Nanobody design against a Lachnospiraceae DUF5026 protein

The target is a DUF5026 domain-containing protein from Lachnospiraceae, and the sequence used may be a single domain of it.

Target sequence: MLIIRNPTNVFDVNEVHRGTLIYAKHKTWSDPEMGFVVSVTGNKLIVQYPPRIGNVTNHFFVYADEVANGDWEIRYSNDLQVISKHPDGGE

The binder is a 116-residue nanobody (VHH).

Starting design: EVQLVESGGGQVETGGSLRLSCQASGSPLSKYLAAWFRQRPGKEREFVATIGRSGDRITYGSSVKGRFTISRDNAKSTVYLQMNSLKPEDTAVYYCYAITYEDNSWGQGTQVTVSS

Structure prediction before any mutation:
Amino acid sequence: MLIIRNPTNVFDVNEVHRGTLIYAKHKTWSDPEMGFVVSVTGNKLIVQYPPRIGNVTNHFFVYADEVANGDWEIRYSNDLQVISKHPDGGE
Amino acid sequence: EVQLVESGGGQVETGGSLRLSCQASGSPLSKYLAAWFRQRPGKEREFVATIGRSGDRITYGSSVKGRFTISRDNAKSTVYLQMNSLKPEDTAVYYCYAITYEDNSWGQGTQVTVSS
Repeated sequence: MLIIRNPTNVFDVNEVHRGTLIYAKHKTWSDPEMGFVVSVTGNKLIVQYPPRIGNVTNHFFVYADEVANGDWEIRYSNDLQVISKHPDGGE
Repeated sequence: EVQLVESGGGQVETGGSLRLSCQASGSPLSKYLAAWFRQRPGKEREFVATIGRSGDRITYGSSVKGRFTISRDNAKSTVYLQMNSLKPEDTAVYYCYAITYEDNSWGQGTQVTVSS
């Protein structure tokens, strides 16, 4: 499971860690982004994608509460072979 | 489910160029974020380049930036990787990757060999 829901929503460090590939789309975005996790702080992922030329900011934040709230479409992988999906109905 | 087939790999001398193609079928490529990854001998698969669904949001790995160009032609359901100024360390199997929330797929890969 991508998040653990007790008593607050946090990311499961056995499922997601530094180096995890993330495909993500927030419901308010017109386009998805893909990048790699550079930090997991319990309730927050920092996902970085390779810098674009002239880009000062090349990352985004995913909050565990937003994931629990259904605000994100997420796929993730630790080995680039198994590509997990959240939500997948198993939570 | 989308299927991807790479082509255009081969052997080339240092300083040469190759263009890889990735043909999609089974689903419209325009729905997918597309990328190229590669696996060098004895190494893990590594990121090369990405391109957004409409041909924007292009990024490159640091080792290929300025030498490689990703592009796409959604009308032809094809993603391209133009590889210039090739070096022996670019020798790898190159994989096309396409992903949406509903679906994702890897190609079988195409070998690129850069001789000294």

The site spans strands and loops. The binder's CDR2 faces target Ser30 to Glu33, Pro50 and Arg52, while CDR3 meets target Tyr23, Glu73 to Arg75 and residues from Ile83 to Pro87. CDR1 and the framework contribute contacts with target Met34, Phe36 and Leu80.

All structures and binding outcomes here are computed predictions, not laboratory measurements. Numbering is sequential along each chain, with no antibody scheme applied. Each step swaps binder residues in the working design, the best at that point, and is judged against it.

Step 1. Ile58→Ser/Tyr101→Phe. In CDR2, Ile58 grazes target Arg52. In CDR3, Tyr101 lies against target Glu73, Ile74 and Lys85 to Pro87, hydrogen-bonding to the backbone of His86 and Pro87, while its own backbone bonds to target Tyr23 and Arg75. The pair is predicted to weaken binding and is dropped. Ser58 makes no lasting contact, and Phe101 shifts toward target Tyr23 to Lys25 and Pro32. The missing hydroxyl may release the ring, but either swap could be responsible.

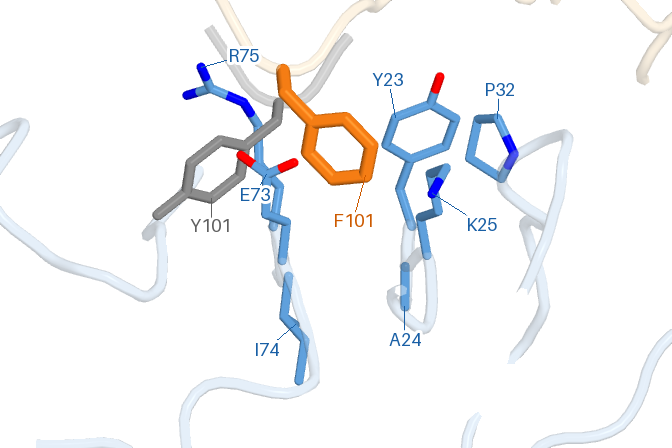
Tyr101→Phe near target Tyr23, Lys25, Pro32 and Arg75, with the old side chain gray, the new one orange and target residues blue. Each close-up shows one of several predicted models, with close polar atoms joined by dashes; the text goes by what most predictions agree on, which may be fewer bonds.

Step 2. Tyr101→Ser. This replaces the ring that reaches target Lys85 to Pro87 with a short polar side chain. The result is a large predicted loss, and the model cannot place the binder reliably. Serine's hydroxyl probably cannot reach the same partners.

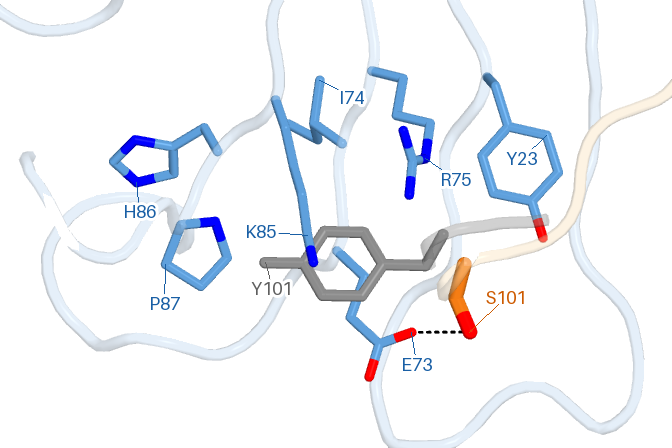
Tyr101→Ser with target Glu73, Lys85, His86 and Pro87.

Step 3. Ile99→Leu. This CDR3 residue rests against target Tyr23 and Arg75. The variant underperforms in silico. Leucine keeps both partners, though binder Thr59 loses touch with target Arg52. The local contacts do not explain the loss, but isoleucine's branching may fit better.

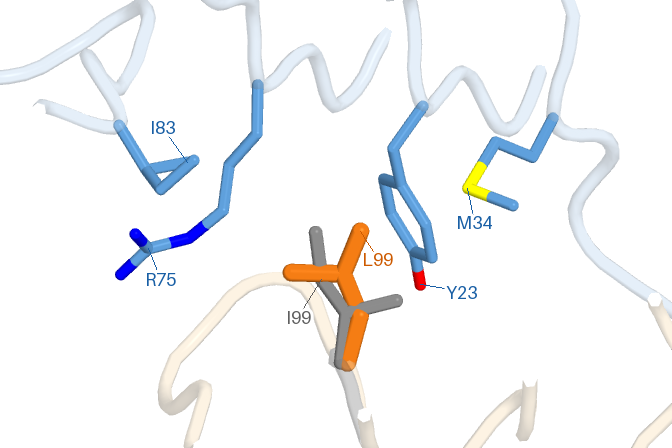
Ile99→Leu beside target Tyr23 and Arg75.

Step 4. Leu33→Gln/Arg57→Thr. Leu33 in CDR1 touches target Met34. Arg57 in CDR2 contacts target Asp31 and forms a salt bridge with Glu33, despite sitting near target Arg52. Together the swaps are predicted to impair binding severely, leaving no dependable complex. A nonpolar contact and a charge pair are removed at once, so their effects cannot be separated.

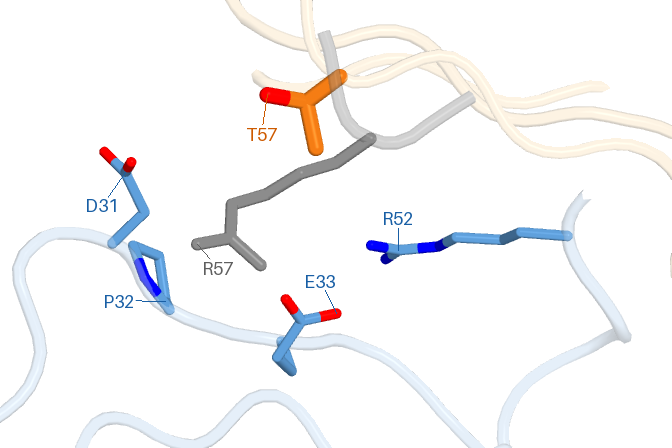
Arg57→Thr near target Asp31, Glu33 and Arg52.

Step 5. Thr50→Glu. This small CDR2 residue sits against target Met34. The swap is predicted to diminish binding sharply, and the binder's position becomes uncertain. A carboxylate is probably unwelcome against methionine and near acidic target Glu33.

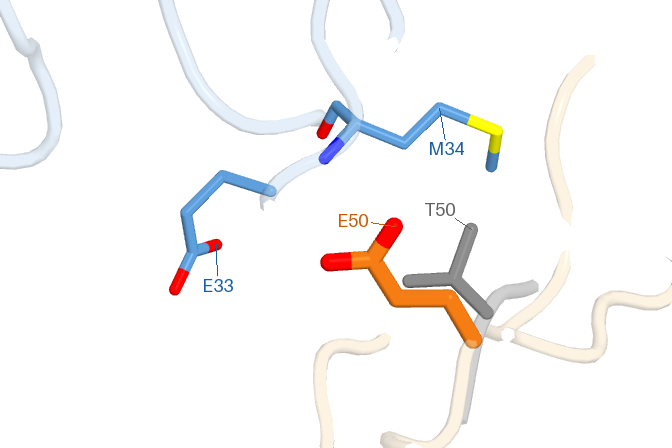
Thr50→Glu beside target Glu33 and Met34.

Step 6. Arg57→Glu. The swap reverses the charge of the residue paired with target Glu33. A large predicted loss follows, with no trustworthy binding arrangement. Repulsion from target Asp31 and Glu33 likely outweighs any attraction to target Arg52.

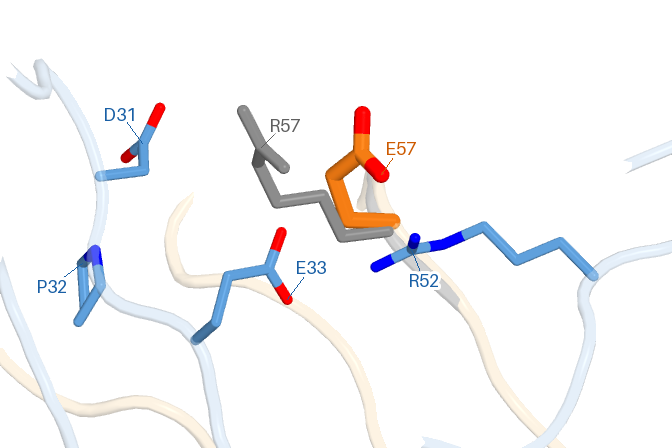
Arg57→Glu, laid onto the earlier design's pose, near target Asp31, Glu33 and Arg52.

Step 7. Asn104→Ile. In CDR3, Asn104 leans on target Ile83. The variant badly underperforms in silico and yields no reliable complex. Although that partner is nonpolar, target Arg75 is also close, so the position may need a polar group.

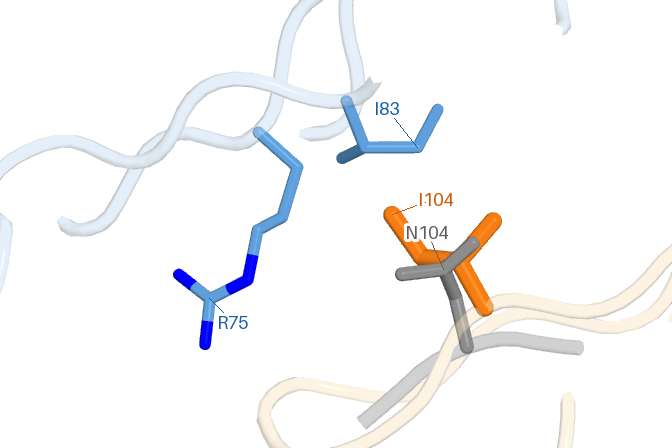
Asn104→Ile with target Arg75 and Ile83.

Step 8. Tyr97→Val. At the base of CDR3, Tyr97 only brushes target Met34 and Ile83. The swap is predicted to weaken binding greatly, and no convincing docked structure emerges. Such light contacts hardly explain this, though short valine may leave a gap.

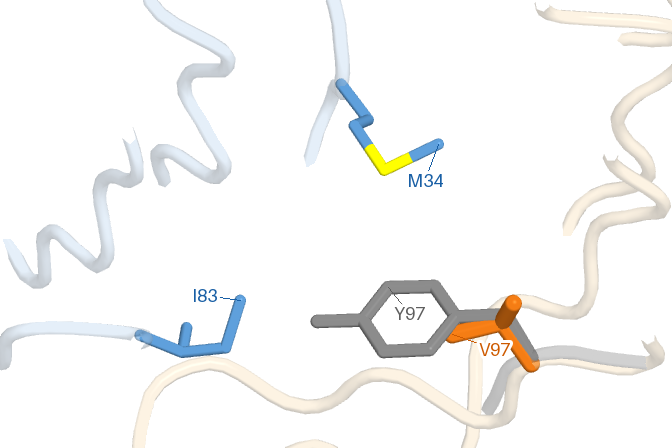
Tyr97→Val, laid onto the earlier design's pose, near target Met34 and Ile83.

Step 9. Thr100→Ile. This CDR3 threonine makes glancing contact with target Tyr23 and Arg75. Predicted binding is essentially unchanged, and threonine stays. Ile100 forms a backbone hydrogen bond to target Arg75, while binder Leu33 and Phe37 lose target Met34 and binder Arg57 loses target Asp31. These changes may offset one another.

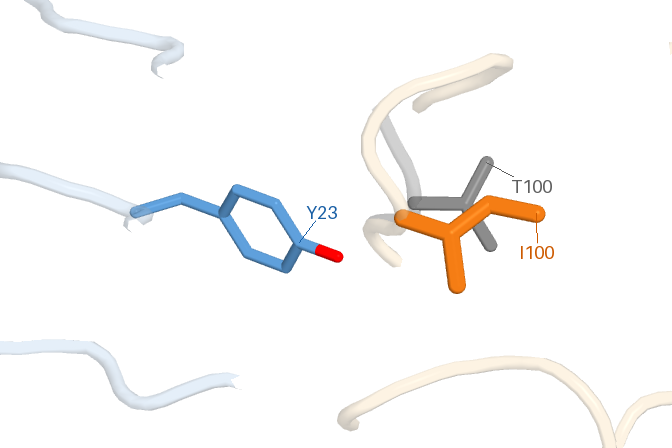
Thr100→Ile near target Tyr23.

Step 10. Tyr101→Gly. This removes the whole side chain lying along target Glu73, Ile74 and Lys85 to Pro87. It is predicted to impair binding, and the complex is poorly defined. Losing the ring is the likely cause, although it is unclear why glycine costs less than serine.

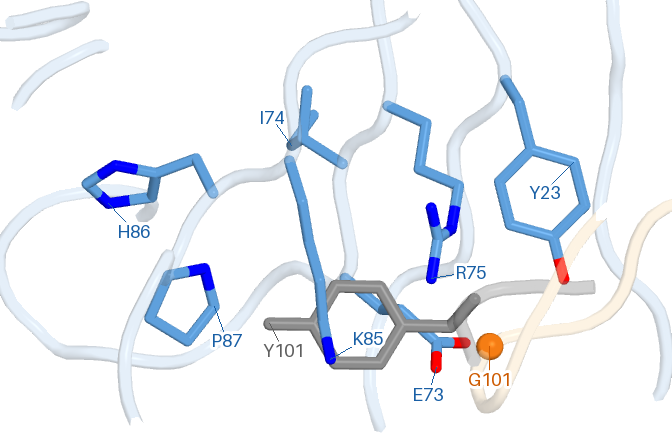
Tyr101→Gly with target Glu73, Ile74 and Lys85 to Pro87.

Step 11. Asn104→Asp. The amide next to target Ile83 becomes a carboxylate of similar size. This is predicted to strengthen binding, and Asp104 enters the working design. It keeps the Ile83 contact and adds a salt bridge with target Arg75, the likely source of the gain. Binder Glu102 also pairs with target Lys85, while Tyr101 loses its bond to target His86.

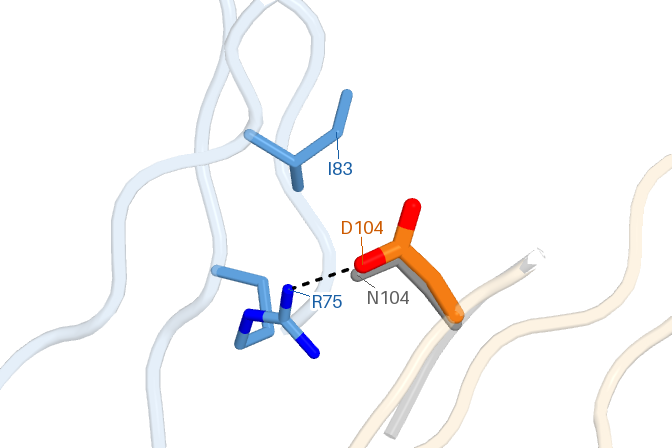
Asn104→Asp with target Arg75 and Ile83.

Step 12. Tyr101→His. The tyrosine still lies along target Glu73, Ile74 and Lys85 to Pro87, bonding to the Pro87 backbone. The variant performs about equally in silico and is not adopted. Histidine preserves most contacts and bonds to the backbone of target His86 instead. A ring that can donate a hydrogen bond seems sufficient.

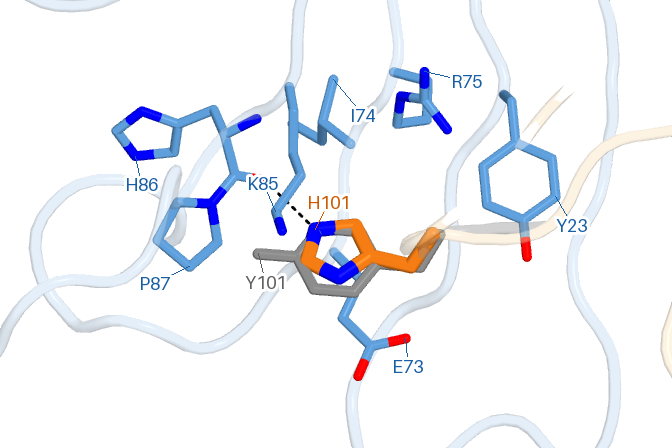
Tyr101→His among target Tyr23, Arg75, His86 and Pro87.

Step 13. Thr59→Trp/Thr100→Arg. Thr59 in CDR2 touches target Pro50 and Arg52, and Thr100 now has a backbone bond to target Arg75. The pair gives a predicted gain, and both swaps are carried forward. Trp59 extends its contacts to target Tyr49, Arg100 keeps the backbone bond, and binder Glu102 loses its salt bridge with target Lys85. The indole's broader surface plausibly helps, but neither swap is tested alone.

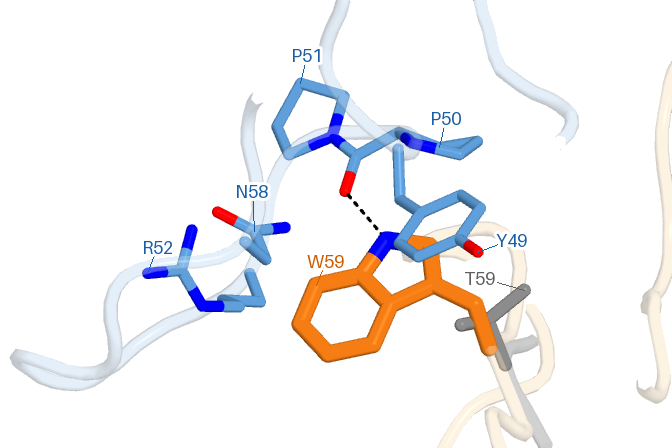
Thr59→Trp beside target Tyr49, Pro50 and Arg52.

Step 14. Arg57→Met. In the working design, Arg57 lies against target Glu33 and forms a salt bridge with it. The swap is predicted to diminish binding. Met57 touches target Arg52 instead, and binder Trp59 picks up target Met34. Length without positive charge apparently cannot replace the salt bridge.

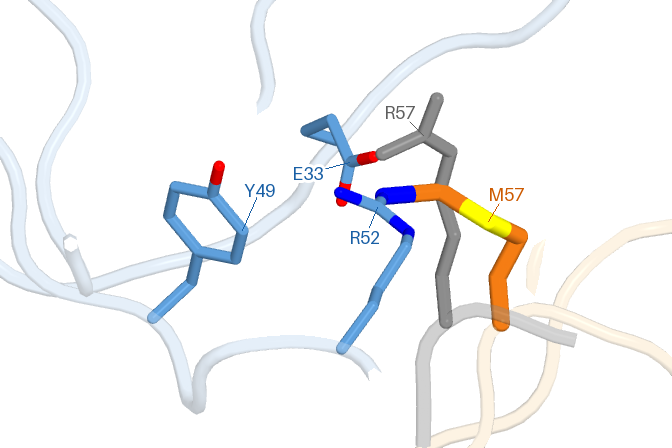
Arg57→Met near target Glu33, Tyr49 and Arg52.

Step 15. Ile99→Phe. An aromatic ring replaces the branched side chain that meets target Tyr23 and Arg75. The predicted loss is large, with no credible placement of the binder. Taken with the leucine result, this suggests a snug space that is sensitive to shape.

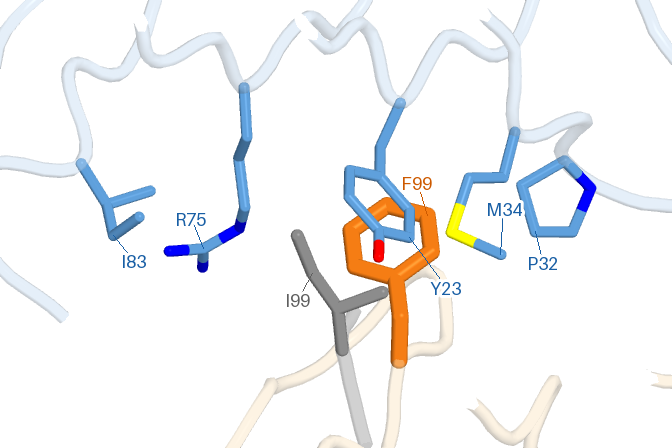
Ile99→Phe among target Tyr23, Met34, Arg75 and Ile83.

Step 16. Tyr101→Asn. The outgoing ring contacts target Glu73 and Lys85 to Pro87. Asparagine underperforms in silico. It keeps the Glu73 contact and has backbone bonds to target Tyr23, Arg75 and Lys85, but no longer reaches His86 or Pro87. Polarity alone seems unable to stand in for the ring.

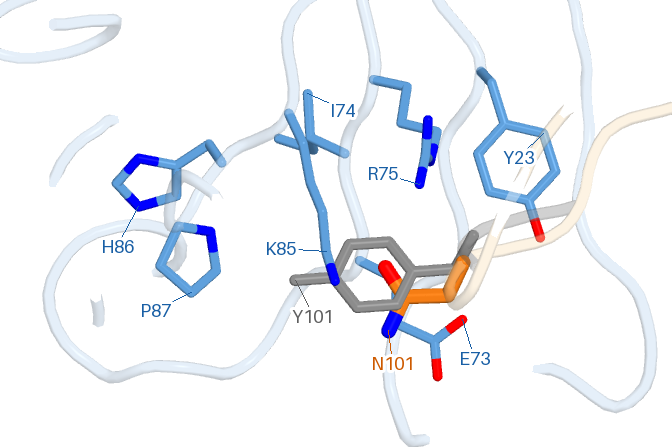
Tyr101→Asn with target Tyr23, Glu73, Arg75 and Lys85.

Step 17. Arg53→Phe/Tyr101→Ala. Arg53 in CDR2 forms a salt bridge with target Asp31, bonds to the Ser30 backbone and touches Pro32. Tyr101 covers target Lys85 to Pro87. The combination is predicted to weaken binding drastically. Phe53 rests on target Asp31 and Pro32 without the polar bonds, and Ala101 retains only its backbone bonds and contact with target Glu73. Both losses could contribute.

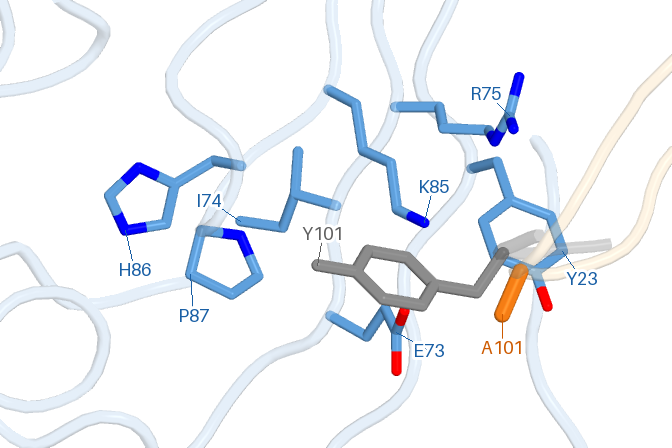
Tyr101→Ala with target Tyr23, Glu73, Arg75 and Pro87.

Step 18. Glu102→Trp. This CDR3 glutamate only skims target Arg75 and Lys85. The swap is predicted to impair binding heavily, and the model finds no reliable fit. The sparse contacts offer little explanation, though added bulk or lost negative charge near these basic residues may matter.

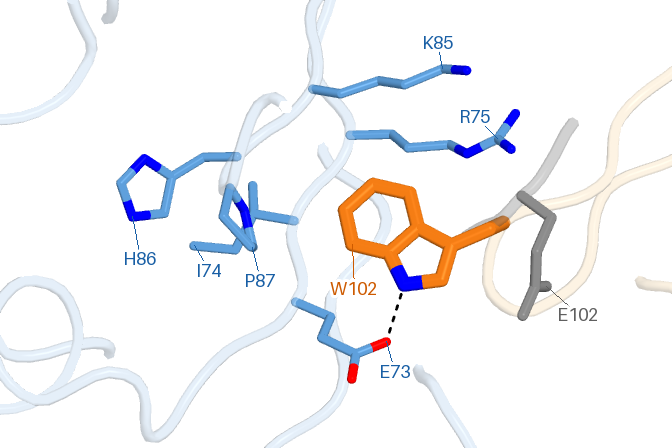
Glu102→Trp near target Glu73, Arg75 and Lys85.

Step 19. Tyr97→Met. By now Tyr97 makes only faint contact with target Ile83. The swap is predicted to boost binding and is kept. Met97 nestles against both target Met34 and Ile83. Binder Ile99 also reaches Ile83, binder Arg45 bonds to the backbone of target Leu80, and binder Asp103 makes a backbone bond to target Arg75. A long, flexible nonpolar chain probably fills this space better than tyrosine or valine.

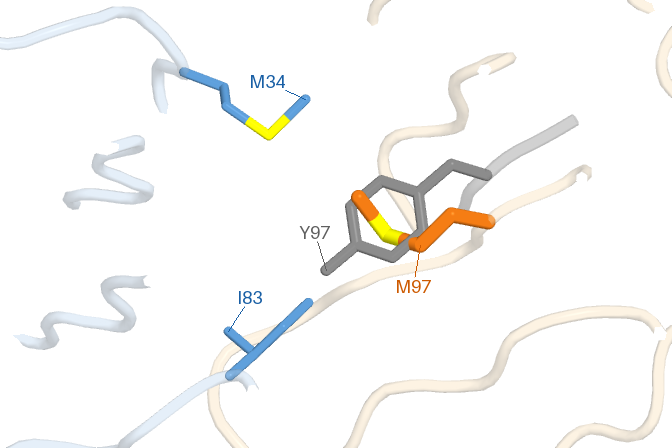
Tyr97→Met with target Met34 and Ile83.

The best design overall carries Thr59→Trp/Tyr97→Met/Thr100→Arg/Asp104 in place of Asn. It far outperforms the start in silico, and its interface is confidently modelled.

Final design: EVQLVESGGGQVETGGSLRLSCQASGSPLSKYLAAWFRQRPGKEREFVATIGRSGDRIWYGSSVKGRFTISRDNAKSTVYLQMNSLKPEDTAVYYCMAIRYEDDSWGQGTQVTVSS

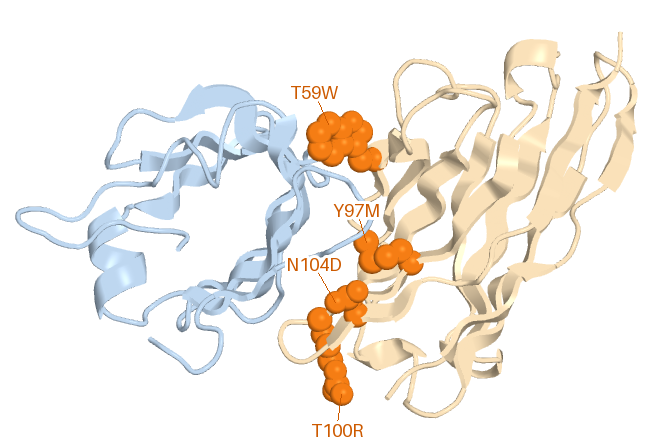
The final complex, with the target pale blue, the binder pale orange and side chains that differ from the start as orange spheres.

Against this target, the predictions favor a nonpolar center flanked by matched charges. In CDR3, they favor isoleucine at 99 against target Tyr23 and Arg75, methionine at 97 against target Met34 and Ile83, and aspartate at 104 opposite target Arg75. Position 101 does best with a hydrogen-bonding ring, tyrosine or histidine, reaching toward target His86 and Pro87. Position 100 bonds through its backbone and appears more tolerant.

In CDR2, they favor arginine at 57 facing target Asp31 and Glu33. Arg53 on that acidic patch and Trp59 over target Phe36, Tyr49 and Pro50 also suit the modelled interface, though neither is tested in isolation. Binder Leu33 covers target Met34, and framework Phe37, Arg45 and Trp106 gather around target Leu80.

The predictions argue against glutamate at binder positions 50 and 57, methionine at 57, valine at 97, leucine or phenylalanine at 99, small side chains at 101, tryptophan at 102 and isoleucine at 104.